Client: My target is shikimate kinase from Vibrio.

Target sequence: MDTKKFDGIVLMGPFGAGKSYLGRFLHHEKIGTYSELEPVLYEKFSDGDDLDTEKASAFIRQYYFNSLSSSEINMPIFESTGLVQRPLLLEVMKQYELALVKVVVSKEVSLERVAKRNAGSHTVIEPSQVSEFYDNWMQNVANRYKFSVEVDGSDVHSAAELIKLCIQNK

Starting minibinder sequence: GPSPAERRRRAAIAYVAFKIRLAEHALEENIAFMRRNLANPGGPDYDEAADRAAVRDLREDLRDLRSDEASIRAQ

The predicted pose of the binder on its target:
């Protein structure tokens, strides 16, 4: 009987790396179970201009632990930049084995994707702010984690193949 | 009623305010985490450089979000 190598997957990367698209692709391919948390948090815990941050934080924590302990969810897939959720991730990793997936694209692709997300919005995000976040993420934030695999966020078919090989039981 | 463009603008403001609230709470959690680790230098979670860098990065993220909110409101 093979022993399970990983309890879950965390897709990590800078803004614009394609984490959400890859997560949905992995879900569609039945490699794991992915749900986008941010829209759920907004819908459940935002009341006009106010957010119940304690309930939102508790919900995120319970989502990680419930997903990882569930017999009905074989391979939960989480998404994080590694900044907001750092204390939670470190706590979770004390109890569960997580495959940390570094999802990268070129800086140019990251900038293009962030710019396209502003379509239909009044958001003014300076290219230098996006570039600085990308550089800081790649040079500093990434070094705070030990990644099981690095994948190209521009090629989800190749990324999914590498992730599938990474998480295979032995 | 408000135009479609005005509804989109109001929604963008509400969404960035939500992101700011999340970032503010995350910053508080990271500061508390750092303080606990600094008080326990022999502990398994001790990594002063990483904790200070994470707090710094969250402060920068929050500053960027507040700049985005101000820009949207000025339109």
């Amino acid at each position: 009987m093979d022993t399970k190598k990983f309890d879950g997957i965390v897709l990590m990367g800078p803004f614009g790396a394609g984490k959400s698209y890859l997560g949905r692709f992995l879900h569609h391919e039945k490699i794991g179970t992915y749900s986008e948390l941010e829209p759920v948090l907004y819908e459940k815990f935002s009341d006009g201009d106010d957010l119940d941050t304690e309930k939102a934080s508790a919900f995120i924590r319970q989502y990680y632990f419930n997903s990882l302990s569930s017999s009905e969810i074989n391979m939960p897939i989480f998404e994080s930049t590694g900044l907001v959720q750092r204390p939670l991730l470190l706590e979770v990793m004390k109890q569960y084995e997580l495959a940390l997936v570094k999802v990268v694209v070129s800086k140019e692709v990251s900038l293009e994707r962030v710019a396209k997300r502003n379509a239909g919005s009044h958001t003014v995000i300076e290219p230098s702010q996006v570039s600085e976040f990308y550089d800081n993420w790649m040079q500093n934030v990434a070094n705070r984690y030990k990644f099981s695999v690095e994948v190209d966020g521009s090629d989800v078919h190749s990324a999914a193949e590498l992730i599938k090989l990474c998480i295979q039981n032995k | 009623g408000p135009s479609p463009a005005e509804r989109r603008r109001r929604a963008a403001i509400a969404y960035v305010a939500f992101k700011i609230r999340l970032a503010e709470h995350a910053l508080e959690e990271n500061i508390a985490f750092m303080r606990r680790n600094l008080a326990n230098p022999g502990g398994p979670d001790y990594d002063e450089a990483a904790d200070r860098a994470a707090v710094r990065d969250l402060r920068e993220d929050l500053r960027d979000l507040r700049s985005d909110e101000a820009s949207i409101r000025a339109q």

Consultant: Every structure and binding effect discussed here is computed, not measured.

Client: The first round is Ala53Lys, in the binder's second helix, where alanine just grazes the target's Arg144. Does it improve the binder?

Consultant: It appears not; predicted binding worsens sharply. No reliable bound arrangement emerges, so contacts can't explain it, though a long, positive side chain may be unwelcome beside an arginine.

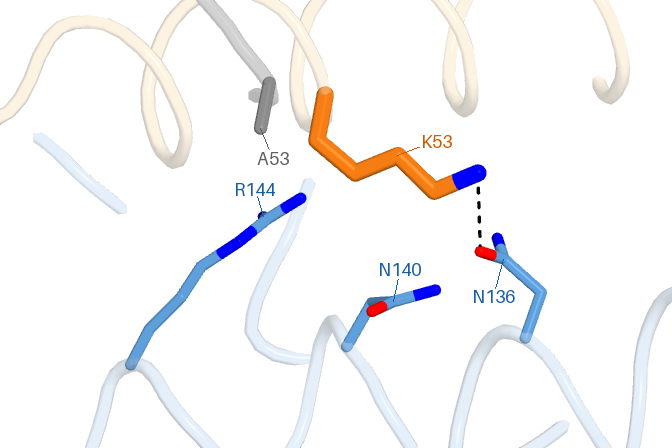
Ala53Lys, with the old side chain gray, the new one orange, and target residues Asn136, Asn140 and Arg144 blue. Throughout, dashed lines are the polar contacts of just the one model drawn; the discussion ignores those that don't recur across predictions.

Client: Binder Arg8, in the first helix, has no lasting contact, while Asp64, in the second, hydrogen-bonds to target Gln129. Is Arg8Lys with Asp64Ile worth synthesizing for tighter binding?

Consultant: Likely so; predicted binding improves, and this becomes the parent sequence for further mutations. Lys8 rests against target His122, and Ile64 against target Gln129, Glu132 and Phe133. Covering that aromatic ring with a hydrophobic side chain plausibly helps, but neither mutation is tested alone.

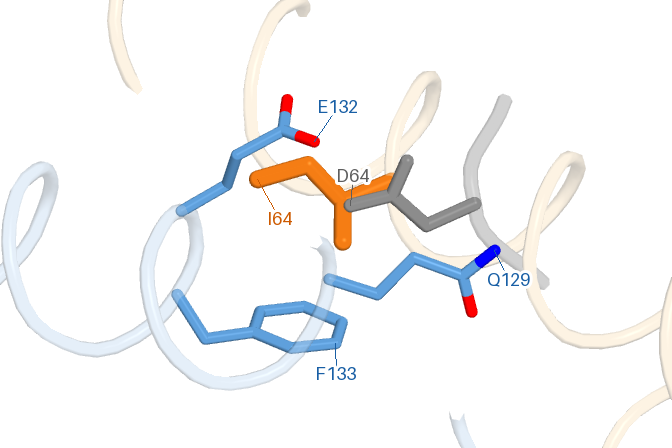
Asp64Ile beside target Gln129, Glu132 and Phe133.

Client: Leu58Lys with Ile64Ser replaces that isoleucine and a second-helix leucine touching target Leu83 and Val84. Does the binder hold on as well as before?

Consultant: No, it is predicted to hold on far less well, and no dependable complex emerges. Both mutations put polar groups where hydrophobic packing was, so either could be responsible.

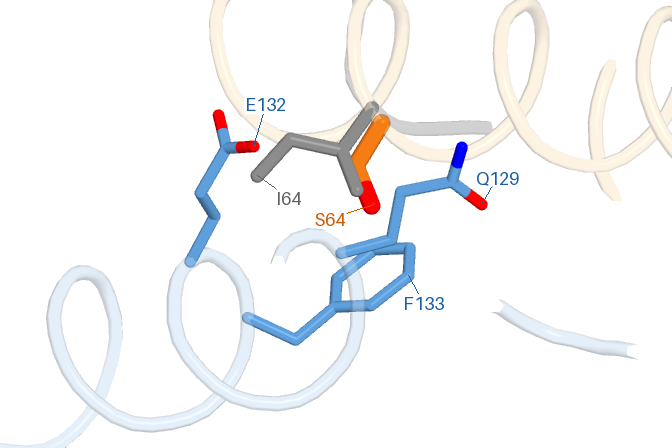
Ile64Ser, overlaid on the parent's pose, with target Gln129, Glu132 and Phe133.

Client: After Ile64Trp alone, at the position facing target Gln129, Glu132 and Phe133, does it bind more or less avidly?

Consultant: Less avidly, the predictions suggest. Tryptophan reaches target Ile125 and keeps Gln129, but gives up Glu132 and Phe133. Its broad ring probably fits less well than compact isoleucine.

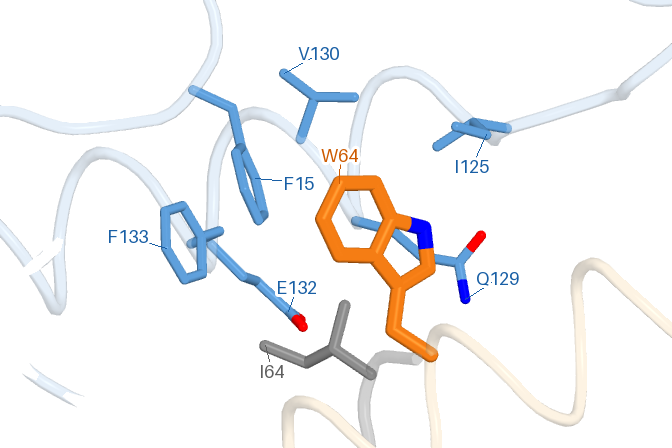
Ile64Trp among target residues including Ile125, Gln129, Glu132 and Phe133.

Client: Binder Lys8 touches target His122, and binder Leu58 touches target Leu83 and Val84. Is Lys8Gly with Leu58His an improvement?

Consultant: It appears not; computed binding is much worse. Glycine loses the His122 contact, while histidine keeps both of leucine's partners. A polar ring may suit that greasy patch poorly, and glycine may loosen the first helix; the effects can't be separated.

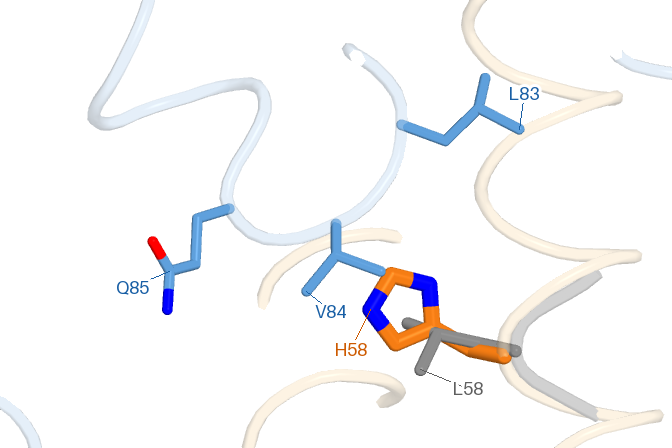
Leu58His near target Leu83, Val84 and Gln85, with the parent overlaid on the new pose.

Client: The binder's second helix puts Arg56 near another positive charge, target Arg144. Is Arg56Met worth making?

Consultant: No, it is expected to bind worse. Methionine only brushes target Asn136, and the binder shifts, losing the salt bridge from its Lys19 to target Glu38 while gaining one from its Asp47 to target Arg144. The rearrangement may outweigh any relief from repulsion.

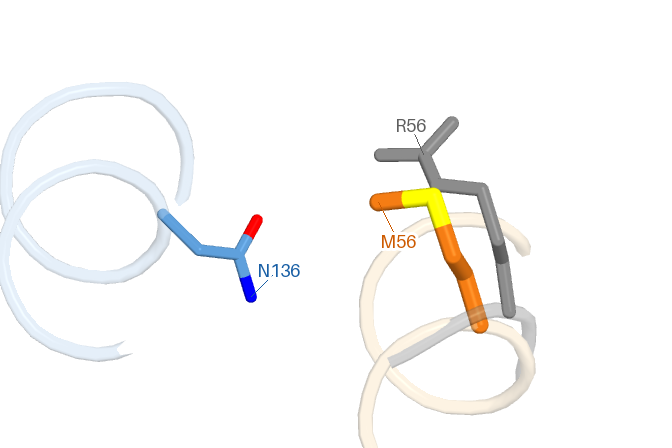
Arg56Met near target Asn136, with the parent overlaid on the new pose.

Client: Nearby, binder Ala54 sits against target Arg86. Does the Ala54Tyr variant hold on as well?

Consultant: No, its modelled grip is weaker. Tyrosine touches target Leu83, Arg86, Arg144 and Tyr145, but binder Asp57 and Glu60 lose contacts with target Asn136. The added bulk probably disturbs how this helix sits.

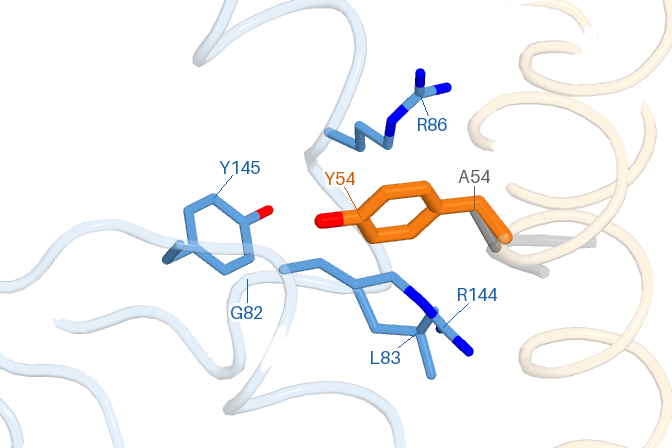
Ala54Tyr with target Gly82, Leu83, Arg86, Arg144 and Tyr145.

Client: Binder Asp57, a turn further along, touches target Val141 and has a backbone hydrogen bond with target Asn136. Does Asp57Gly bind more or less avidly?

Consultant: Far more avidly, by prediction, and it becomes the parent sequence. Glycine keeps the backbone bond. Binder Ala53 now meets target Asn140, and binder Asn30 hydrogen-bonds to the backbone of target Leu83, although some contacts elsewhere go. Removing a crowded, charged side chain may let the helix settle closer, outweighing glycine's usual cost to helix stability.

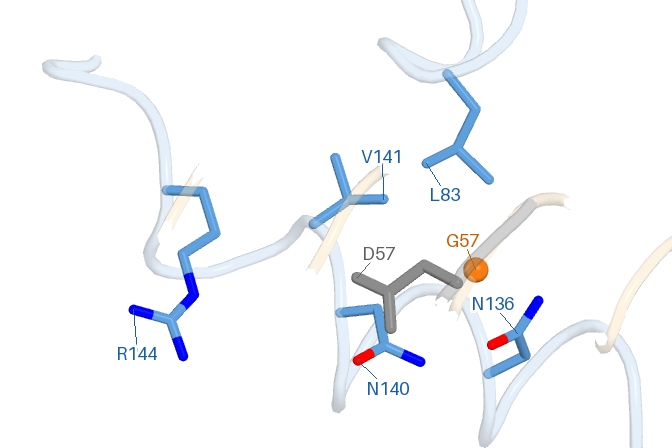
Asp57Gly with target Leu83, Asn136, Asn140, Val141 and Arg144.

Client: Binder Ala54 now only skims target Leu83 and Arg86. Does Ala54Trp improve things?

Consultant: It appears not; predicted binding falls steeply. Tryptophan hydrogen-bonds to the backbone of target Gly82 and touches Leu83, Arg86, Val141, Arg144 and Tyr145, but the new contacts of binder Asn30 and Ala53 disappear. As with tyrosine, a large ring seems to prop the helix away.

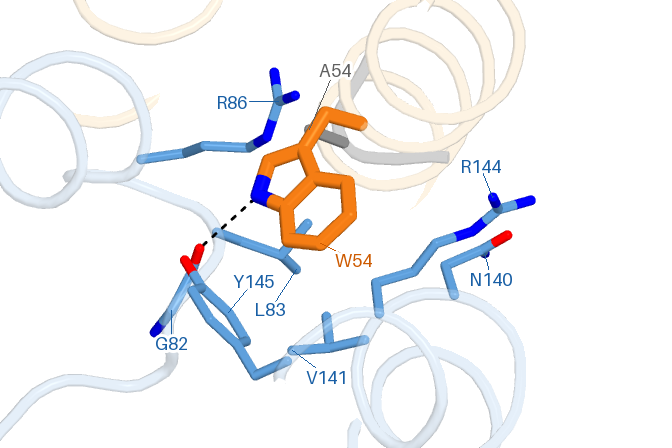
Ala54Trp among target residues including Gly82, Leu83, Arg86, Arg144 and Tyr145.

Client: In the binder's second helix, Asp61 lies against target Phe133 and hydrogen-bonds to target Asn136. Is Asp61Phe worth synthesizing?

Consultant: No, it is predicted to bind worse. Phenylalanine still meets Phe133 but cannot make the hydrogen bond, which likely contributes to the loss.

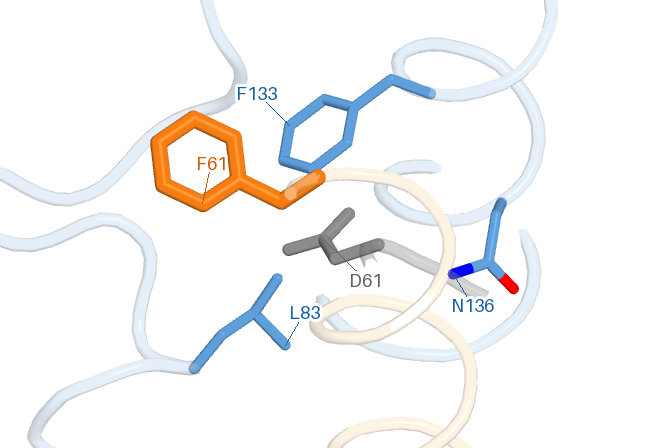
Asp61Phe beside target Leu83, Phe133 and Asn136.

Client: Binder His25, in the first helix, touches target Thr53 and hydrogen-bonds to Ser57. Binder Arg56 now hydrogen-bonds to target Asn140, still near Arg144. With His25Val and Arg56Asp, does it hold on as well?

Consultant: Yes, about as well in the predictions, so the parent sequence stays. Valine keeps Thr53, and aspartate hardly reaches Asn140. Either those hydrogen bonds matter little or the mutations offset each other.

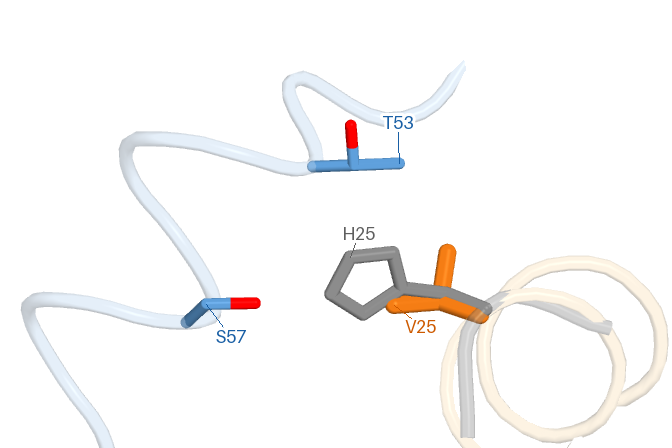
His25Val beside target Thr53 and Ser57.

Client: This round pairs Ala14Leu, in the first helix and faintly touching target Tyr42 and Gly48, with Asp61Phe, again opposite target Phe133 and Asn136. Is binding more or less avid?

Consultant: Less avid, as modelled. Leu14 settles against target Gly48, and Phe61 against target Phe15 and Phe133. The extra packing apparently fails to make up for lost polar contacts, including aspartate's bond to Asn136.

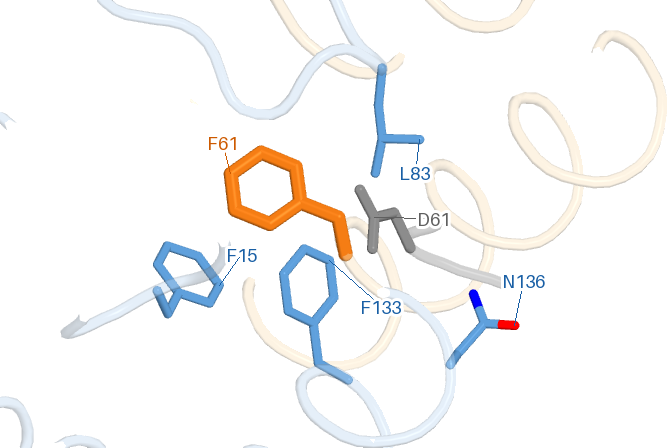
Asp61Phe with target Phe15, Leu83, Phe133 and Asn136.

Client: Binder Ile72, near the second helix's end, grazes target Val124. Does Ile72Leu improve the binder?

Consultant: It appears not; predicted binding is about the same, and isoleucine stays. Leucine makes no lasting contact, suggesting that this edge position contributes little.

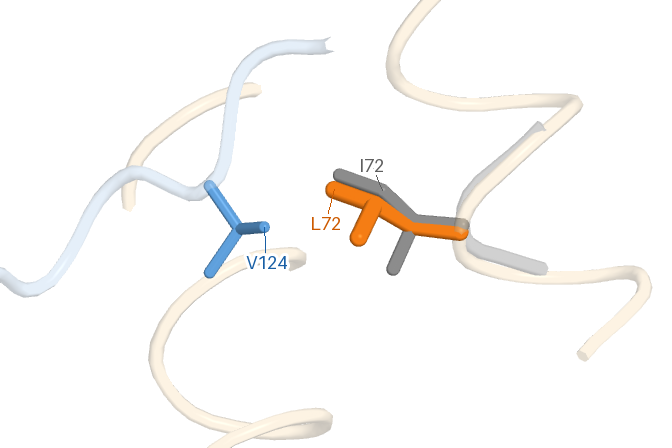
Ile72Leu near target Val124.

Client: In the binder's first helix, Asn30 bonds to the backbone of target Leu83 and touches Pro87. Is Asn30Tyr worth making?

Consultant: No, it is expected to bind far worse. Tyrosine touches target Pro87 and Arg86, hydrogen-bonding to the latter, but the backbone bond goes, as does binder Asp51's salt bridge to Arg86. The ring probably disrupts a polar network that small asparagine fits.

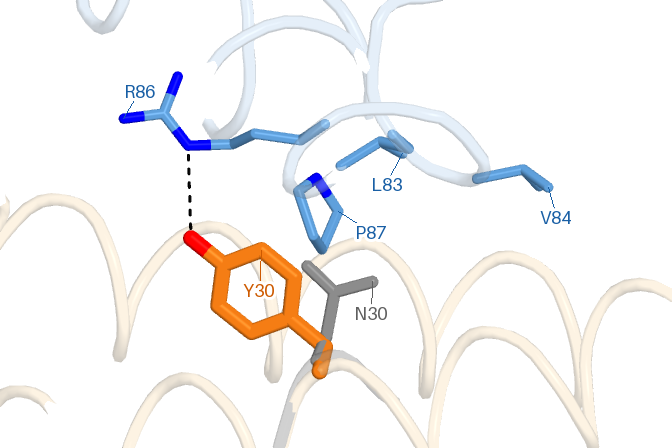
Asn30Tyr with target Leu83, Val84, Arg86 and Pro87.

Client: Binder Asp68, in the second helix, rests against target Gln129. Does Asp68Val hold on as well?

Consultant: Yes, and even better by prediction, making it the parent sequence. Valine keeps Gln129 and adds target Ile125, while binder Ser67 and Ser71 gain hydrogen bonds to Gln129. A small hydrophobic group likely suits Ile125 better than a charge does.

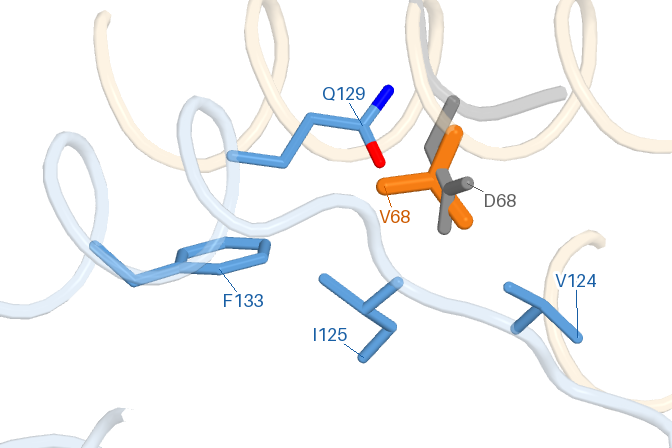
Asp68Val with target Val124, Ile125, Gln129 and Phe133.

Client: A turn earlier, binder Leu65 touches target Phe133. After Leu65Phe, does it bind more or less avidly?

Consultant: Apparently neither; computed binding looks unchanged, so leucine stays. Phenylalanine meets the same ring, and either hydrophobic side chain seems adequate.

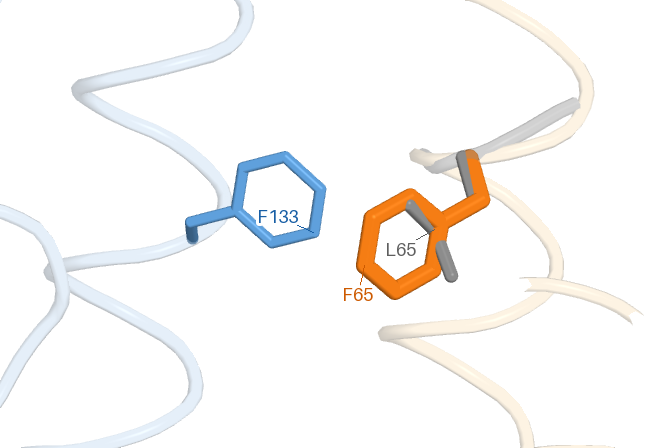
Leu65Phe beside target Phe133.

Client: Which design comes out best overall?

Consultant: The one carrying Arg8Lys, Asp57Gly, Asp64Ile and Asp68Val, which is predicted to bind far better than the start.

Its sequence: GPSPAERKRRAAIAYVAFKIRLAEHALEENIAFMRRNLANPGGPDYDEAADRAAVRGLREDLRILRSVEASIRAQ

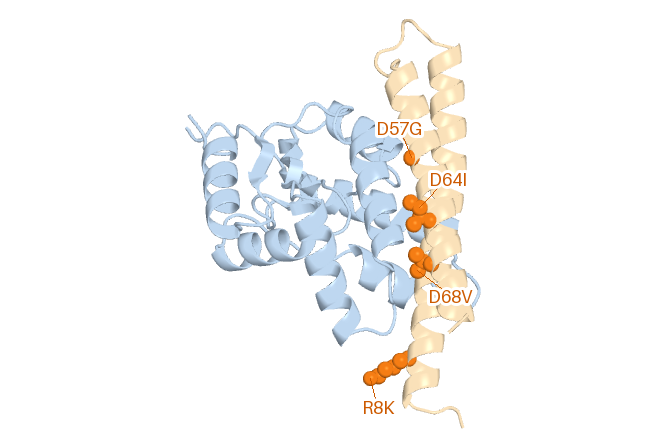
The whole final complex, with the target pale blue, the binder pale orange, and side chains that differ from the start as orange spheres.

Client: What does this target want from a binder?

Consultant: The predictions favor moderately sized hydrophobic residues along the binder's second helix: Leu58 on target Leu83 and Val84, Ile64 and Leu65 on target Phe133, and Val68 on target Ile125. They favor very small residues at binder positions 53, 54 and 57. They also favor keeping polar links: binder Asn30 to the backbone of target Leu83, and binder Asp61 to target Asn136.

The binder's Tyr15, Phe18 and Lys19 form another modelled patch around target Glu38 and Tyr42, though no round tests them directly.

The predictions argue against lysine at binder position 53, methionine at 56, aromatic rings at 30, 54 and 61, and tryptophan at 64. Polar residues at 58 also look risky, though they appear only in paired mutations. A side chain that touches more of this target can still lower predicted binding, apparently by costing its neighbors their contacts.